The binder covers a patch of ClpS, the ATP-dependent Clp protease adapter protein, here from Planctomycetota. The patch comprises an acidic loop, parts of the neighbouring helices, and a second loop bearing hydrophobic side chains and an arginine.

Target sequence: MAEVEERTAIRRRPEKGRPEKDSRPKRQPRYNVVLWDDDEHTYEYVIRMMKELFGHPQERGSQIAEQVDKLGKAICLTTTKEHAELKRDQIHAYGRDSLIARCQGSMSATIEPLPE

Starting minibinder, 76 residues: GLFLFKYYPAEALEMFREAEDLLEGGLAKDEAEARRILKEKYRDRSGMTDEQLDENIEDIIAWLRRRAERRAARAQ

The predicted pose of the binder on its target:
């Protein structure tokens, strides 16, 4: 049976470019961008911000807003450290919620490494 | 807590600001007076049915009450 020879010819050749062997630690994105609850912003503000800054569709933006409101915080994105820092700074620069007259500024965000 | 409008009236900004002034700014003596003032002022201006207007007003008042309670708790 010739099929046996092909099996035994598994030369353990490296399959360069195969993701499962060397992709695990490649550009390791180990940081969460965390959005925190407050008493000065609306669901609509969060949904719009998630779409504009992260490209999230309304359904995901709504889920994030609900998590912030009900759980106190939500993860907006998991990414590389430098990218997470940019997104945190973009959230801090996004501006006040025009629907809440006494709102004075942006929501708060932090970055954190992923837990092990 | 975040605020959610169930109906998004054209005067949403004005209504919310006025509710803040009435309740947090002290222009109304209590929630009942604030509710009455807001209903009378916006009944024919908002483009909402009376039921939609009532629901928006109740949501705003409840959220401001909860915000005031949370702020008082943090100050203790």
């Amino acid at each position: 049976m010739a099929e046996v020879e092909e099996r035994t010819a598994i030369r353990r050749r490296p399959e360069k470019g195969r993701p499962e062997k060397d992709s695990r630690p490649k550009r390791q994105p180990r940081y969460n961008v965390v959005l925190w609850d407050d008493d000065e912003h609306t669901y609509e503000y969060v949904i719009r911000m998630m779409k504009e800054l992260f490209g999230h569709p309304q359904e995901r933006g709504s889920q994030i807003a609900e998590q912030v409101d009900k759980l106190g915080k939500a993860i907006c994105l998991t990414t590389t450290k430098e990218h997470a820092e940019l997104k945190r700074d973009q959230i801090h620069a996004y501006g006040r919620d025009s629907l809440i007259a006494r709102c004075q500024g942006s929501m708060s965000a932090t970055i954190e490494p992923l837990p092990e | 807590g975040l605020f959610l409008f169930k109906y998004y009236p054209a005067e949403a900004l004005e209504m919310f600001r006025e509710a803040e002034d009435l309740l947090e700014g002290g222009l109304a003596k209590d929630e009942a007076e604030a509710r009455r003032i807001l209903k009378e002022k916006y009944r024919d201006r908002s483009g909402m049915t009376d039921e939609q207007l009532d629901e928006n007003i109740e949501d705003i008042i409840a959220w401001l009450r909860r915000r005031a309670e949370r702020r008082a708790a943090r100050a203790q």

The binder's N-terminal tail hydrogen-bonds to the target's Asp37–Tyr43 stretch. Its first helix lies along target residues Leu99 to Arg102, and its third presents arginines to the target's Asp39 and Glu40. All structures and binding effects here come from computation, not measurement. Each mutant is compared with its parent, the best design so far.

## Mutant 1: positions 4 and 13

We begin with proline in place of Leu4, which rests against target Tyr43, and tyrosine in place of Leu13, which touches target Leu99. Owing to these mutations, the complex is predicted to weaken, and both are dropped. No reliable pose emerges. Proline may distort the tail, though the two effects cannot be separated.

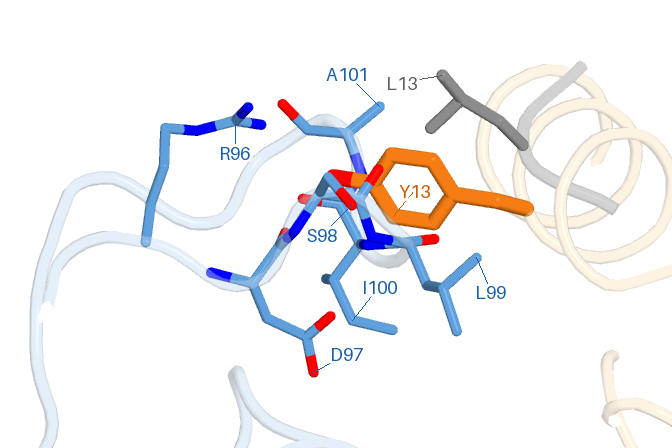
Tyrosine (orange) in place of Leu13 (gray), overlaid on the parent's pose, near target Ser98, Leu99 and Ile100 (blue). Only one of the repeated predictions is pictured each time, with dashes for its possible hydrogen bonds; the text goes by what most predictions agree on, which may be fewer bonds.

## Mutant 2: positions 3 and 4

Valine goes in place of Phe3, whose backbone pairs with target His41 and Tyr43, and tyrosine in place of Leu4, beside that same Tyr43. Against the parent, this mutant likely loses heavily on binding and is discarded. Its placement is uncertain, so contacts cannot tell us which mutation matters.

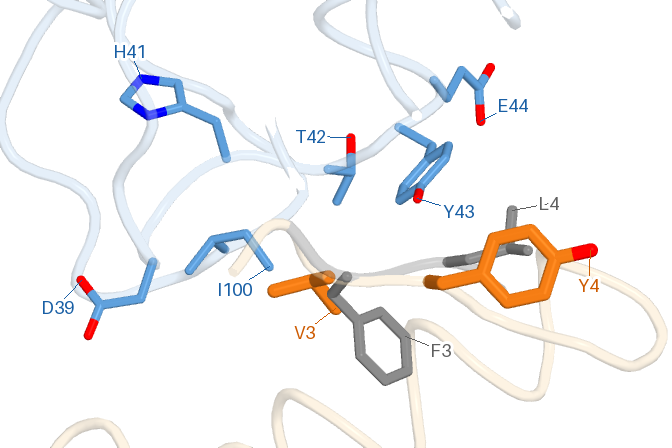
Valine and tyrosine in place of Phe3 and Leu4, with target His41, Thr42 and Tyr43.

## Mutant 3: positions 2 and 3

Aspartate goes in place of Leu2, which nestles among target His41, Thr42, Tyr43, Ala65, Val68 and Asp69, and tryptophan in place of the backbone-paired Phe3. The substitutions sharply reduce predicted affinity, and the parent stays. There is no dependable pose. Burying a carboxylate in a largely hydrophobic pocket beside target Asp69 is a plausible cause.

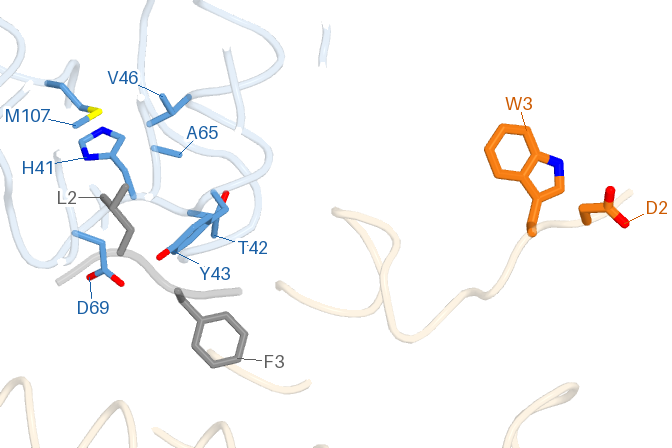
Aspartate and tryptophan in place of Leu2 and Phe3, overlaid on the parent's pose, with target His41, Tyr43 and Asp69.

## Mutant 4: positions 4 and 44

Lysine goes in place of Leu4, against target Tyr43, and glutamate in place of Asp44, a loop residue without lasting target contact. Given these mutations, predicted binding rises, and this becomes the parent. Lys4 still lies against target Tyr43, while Glu44 gains no steady partner. Lysine may suit a partly exposed site near target Glu44, but neither mutation is tested alone.

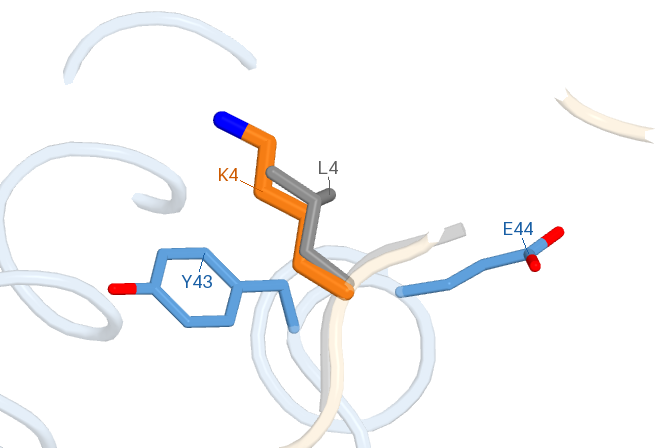
Lysine in place of Leu4, with target Tyr43 and Glu44.

## Mutant 5: position 4

Next comes proline in place of Lys4, the neighbour of target Tyr43. When binding is computed, the result is a large loss relative to the parent, so lysine stays. The binder cannot be placed reliably. Proline restricts the backbone and lacks an amide hydrogen, which probably disturbs the pairing next door.

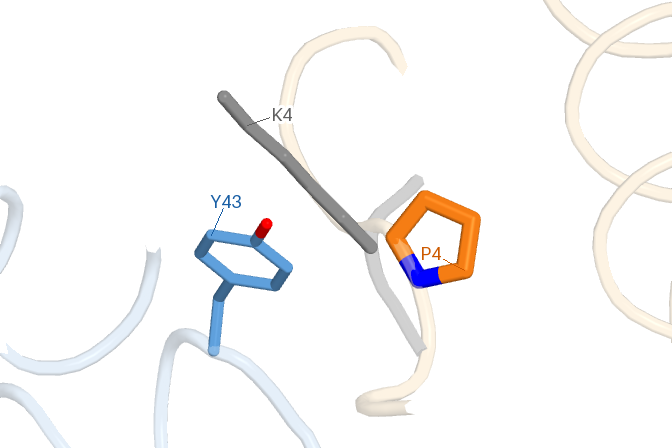
Proline in place of Lys4, with target Tyr43.

## Mutant 6: positions 3 and 21

Proline goes in place of Phe3, which pairs with target His41 and Tyr43 and here touches Thr42, and glutamate in place of Asp21, salt-bridged to target Arg102. With both, the modelled complex weakens greatly, and neither is kept. No clear pose results. I suspect the proline, which cannot donate a backbone hydrogen bond, although Glu21 may contribute.

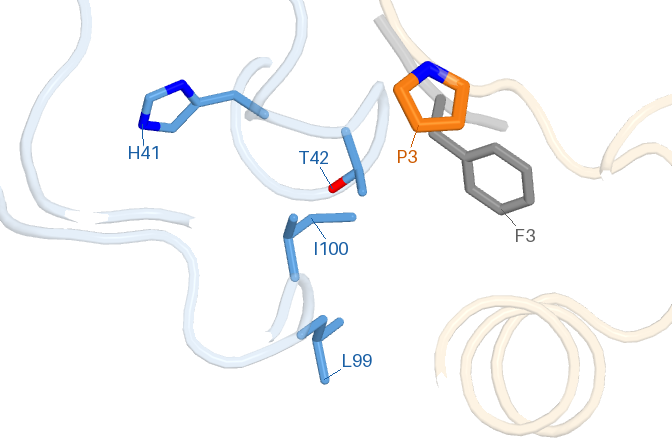
Proline in place of Phe3, with target His41 and Thr42.

## Mutant 7: position 2

Here phenylalanine stands in place of Leu2, in the pocket lined by target Tyr43, Ala65 and Val68. Against the parent, it likely loses on binding by a wide margin, and leucine remains. The pose is unresolved, but the rigid, bulkier ring may fit the pocket poorly.

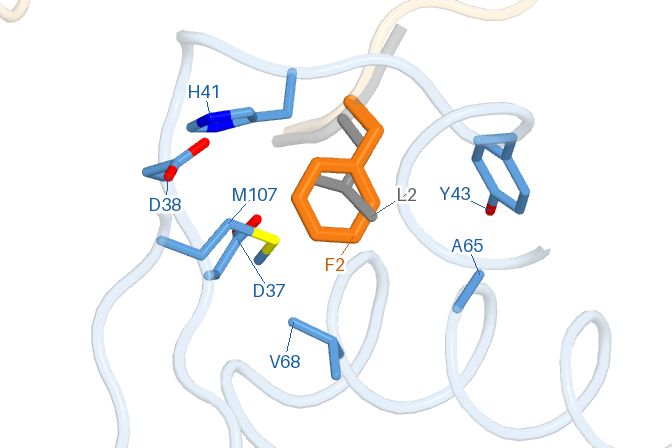
Phenylalanine in place of Leu2, with target His41, Tyr43, Ala65 and Val68.

## Mutant 8: positions 13 and 35

Tyrosine goes in place of both Leu13, against target Leu99, and Arg35, which sits on the second helix without steady target contact. The substitutions are roughly neutral for predicted affinity and are not carried forward. Tyr13 touches target Ser98 and Leu99, and binder Tyr8 meets target Glu44, while Tyr35 stays uninvolved. The added contacts apparently buy little.

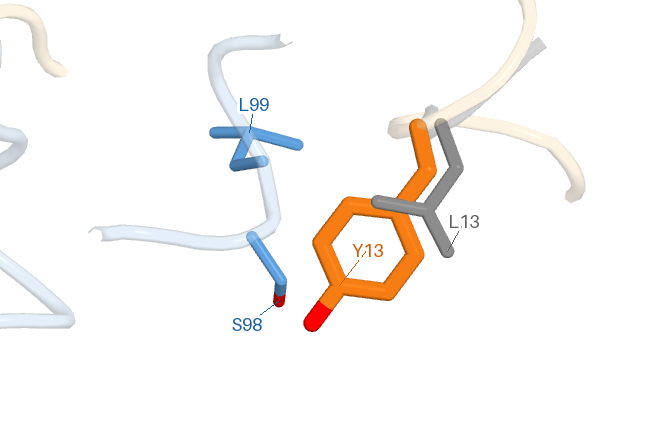
Tyrosine in place of Leu13, with target Ser98 and Leu99.

## Mutant 9: position 2

Alanine in place of Leu2 shortens the side chain that reaches target Ala65 and Val68. Given this mutation, expected binding drops steeply, and the parent stands. No trustworthy pose is found. A methyl group presumably leaves the pocket underfilled, so size and shape seem to matter alongside hydrophobicity.

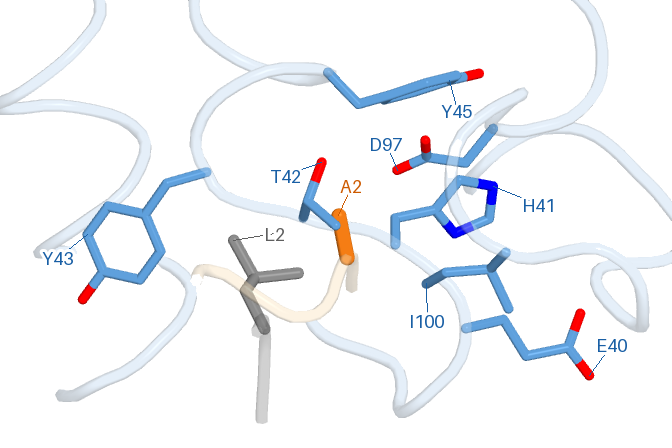
Alanine in place of Leu2, overlaid on the parent's pose, with target His41, Thr42 and Tyr43.

## Mutant 10: position 15

Isoleucine goes in place of Met15, a first-helix residue with no persistent target contact. The computed result is a gain in binding, making this the new parent. Ile15 has no steady target partner either, so contacts do not explain the gain. It might improve the binder's own packing.

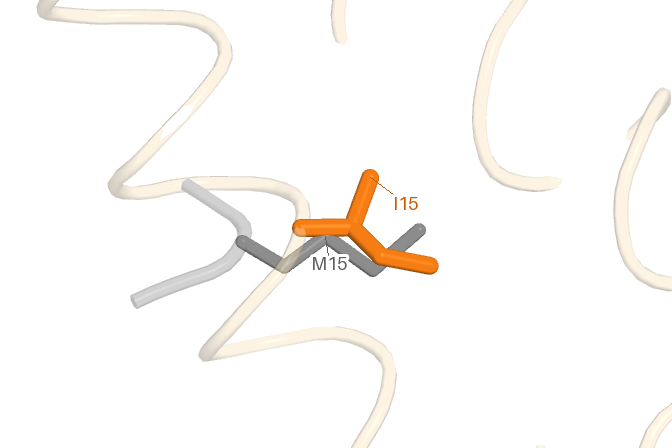
Isoleucine in place of Met15, with no target residue close enough to draw.

## Mutant 11: position 70

Aspartate goes in place of Arg70, which forms a salt bridge from the third helix to target Asp39. Owing to this mutation, the predicted complex weakens, so arginine is retained. Asp70 sits close to the target's carboxylate, probably turning attraction into repulsion.

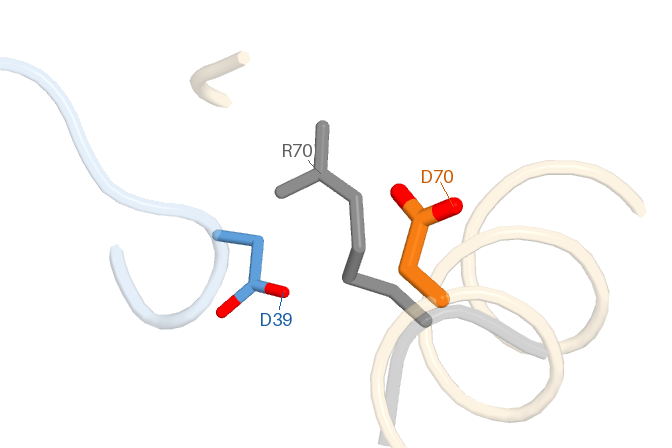
Aspartate in place of Arg70 near target Asp39, with the parent overlaid on the mutant's pose.

## Mutant 12: positions 24 and 67

Phenylalanine goes in place of Glu24, against target Arg102, and asparagine in place of Arg67, against target Asp39 and Glu40. The pair likely loses badly to the parent on binding and is dropped. Phe24 still touches target Arg102, and Asn67 hydrogen-bonds to the backbone of target Asp39. However, binder Glu20 releases target Arg102, and binder Arg17 loses its hydrogen bond to target Leu99. A shifted first helix or the lost positive charge could be responsible.

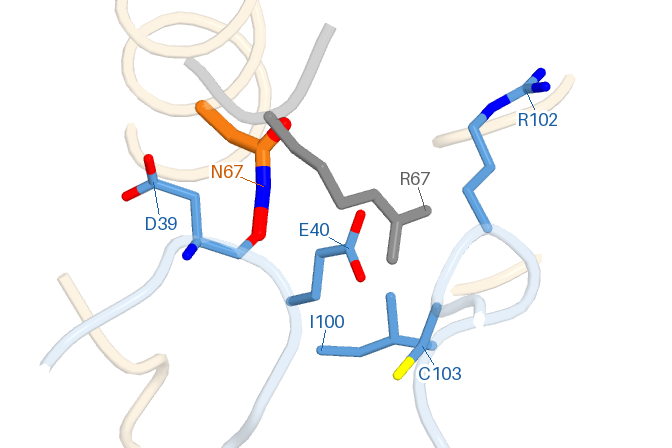
Asparagine in place of Arg67, with target Asp39, Glu40 and Arg102.

## Mutant 13: positions 3 and 13

Tyrosine goes in place of both Phe3, paired with target His41 and Tyr43, and Leu13, against target Leu99. These substitutions reduce modelled affinity, and neither is kept. Both positions preserve their contacts. Elsewhere, binder Arg67 gains a hydrogen bond to target Asp39, but it and binder Trp63 leave target Glu40, and binder Arg17 releases target Leu99. These scattered changes offer no clear explanation.

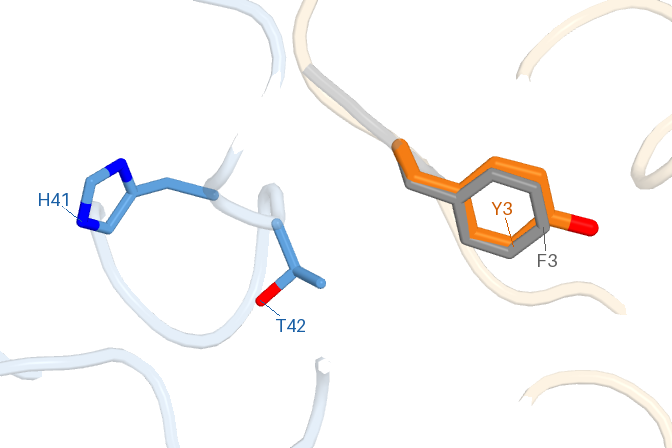
Tyrosine in place of Phe3, with target His41 and Thr42.

## Mutant 14: position 3

Tryptophan in place of the backbone-paired Phe3 now comes alone. Predicted binding stays about level, and the parent is unchanged. Trp3 keeps the pairing and touches target Thr42, while binder Arg66 gains a salt bridge to target Asp39. This tolerance suggests that aspartate at position 2 drove the loss in mutant 3.

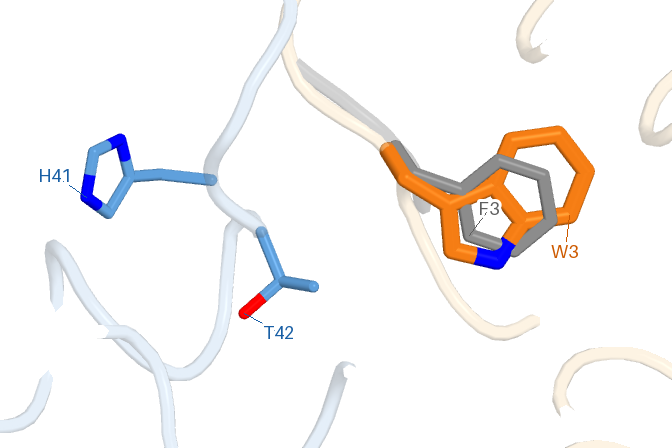
Tryptophan in place of Phe3, with target His41 and Thr42.

## Mutant 15: positions 24 and 35

Alanine goes in place of Glu24, against target Arg102, and tyrosine in place of Arg35, off the interface. The computed result is a large gain in binding, and both mutations join the parent. Ala24 still touches target Arg102, and Tyr35 makes no steady target contact. Binder Arg66 bridges to target Asp39, while binder Arg17 loses its bond to target Leu99. Alanine may steady the helix and ease crowding of its acidic side chains, though Tyr35 could share the credit.

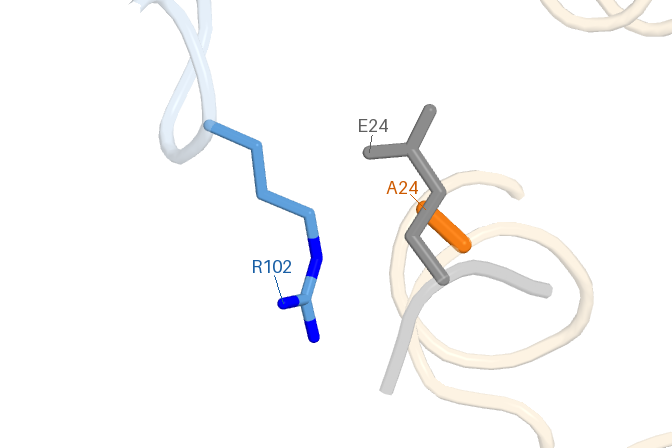
Alanine in place of Glu24, with target Arg102.

## Mutant 16: positions 21 and 24

Glutamate goes in place of both Asp21, salt-bridged to target Arg102, and Ala24, which touches the same arginine. Owing to the pair, the complex is expected to weaken greatly, and the parent stays. Both contacts survive, and binder Arg17 regains its bond to target Leu99, so contacts alone do not explain the loss. The longer acidic side chains may crowd binder Glu20.

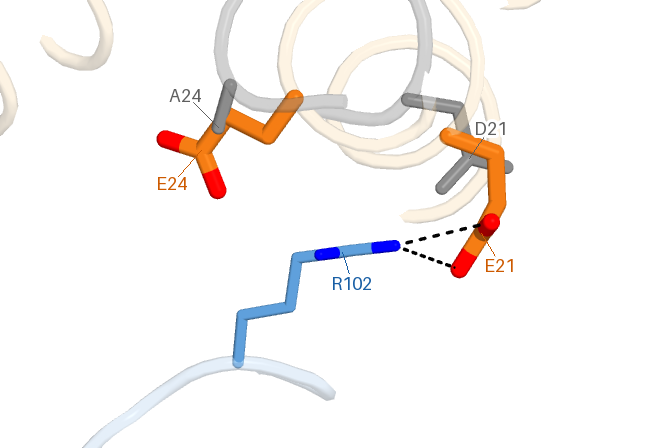
Glutamate in place of Asp21 and Ala24, with target Arg102.

## What the target wants

The best design is mutant 15, predicted to bind far better than the start. It carries Lys4, Ile15, Ala24, Tyr35 and Glu44.

Final sequence: GLFKFKYYPAEALEIFREAEDLLAGGLAKDEAEAYRILKEKYRERSGMTDEQLDENIEDIIAWLRRRAERRAARAQ

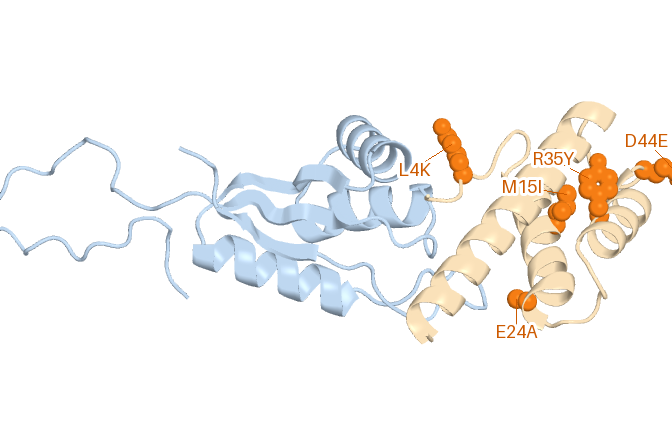
The final complex, with the target pale blue, the binder pale orange and the side chains that differ from the start as orange spheres.

The predictions favor a tail with Gly1 hydrogen-bonded to target Asp37 and Asp39, and leucine in the pocket at position 2, where aspartate, phenylalanine and alanine mutants all fare poorly. Position 3 pairs through its backbone and accepts phenylalanine or tryptophan, while lysine suits position 4. Proline is best avoided at both.

Along the first helix, they favor hydrophobic Leu13 and Phe16 against target Leu99 and Ile100, with Glu20, Asp21 and a small residue at 24 around target Arg102. Mutants with longer side chains at 21 or 24 do worse, though always as double mutants. On the third helix, they favor Trp63 and arginines at 66, 67, 70, 71 and 74 facing target Asp39 and Glu40, and disfavor a negative charge at 70. Away from the interface, they prefer isoleucine to methionine at 15, so residues without target contacts also deserve attention.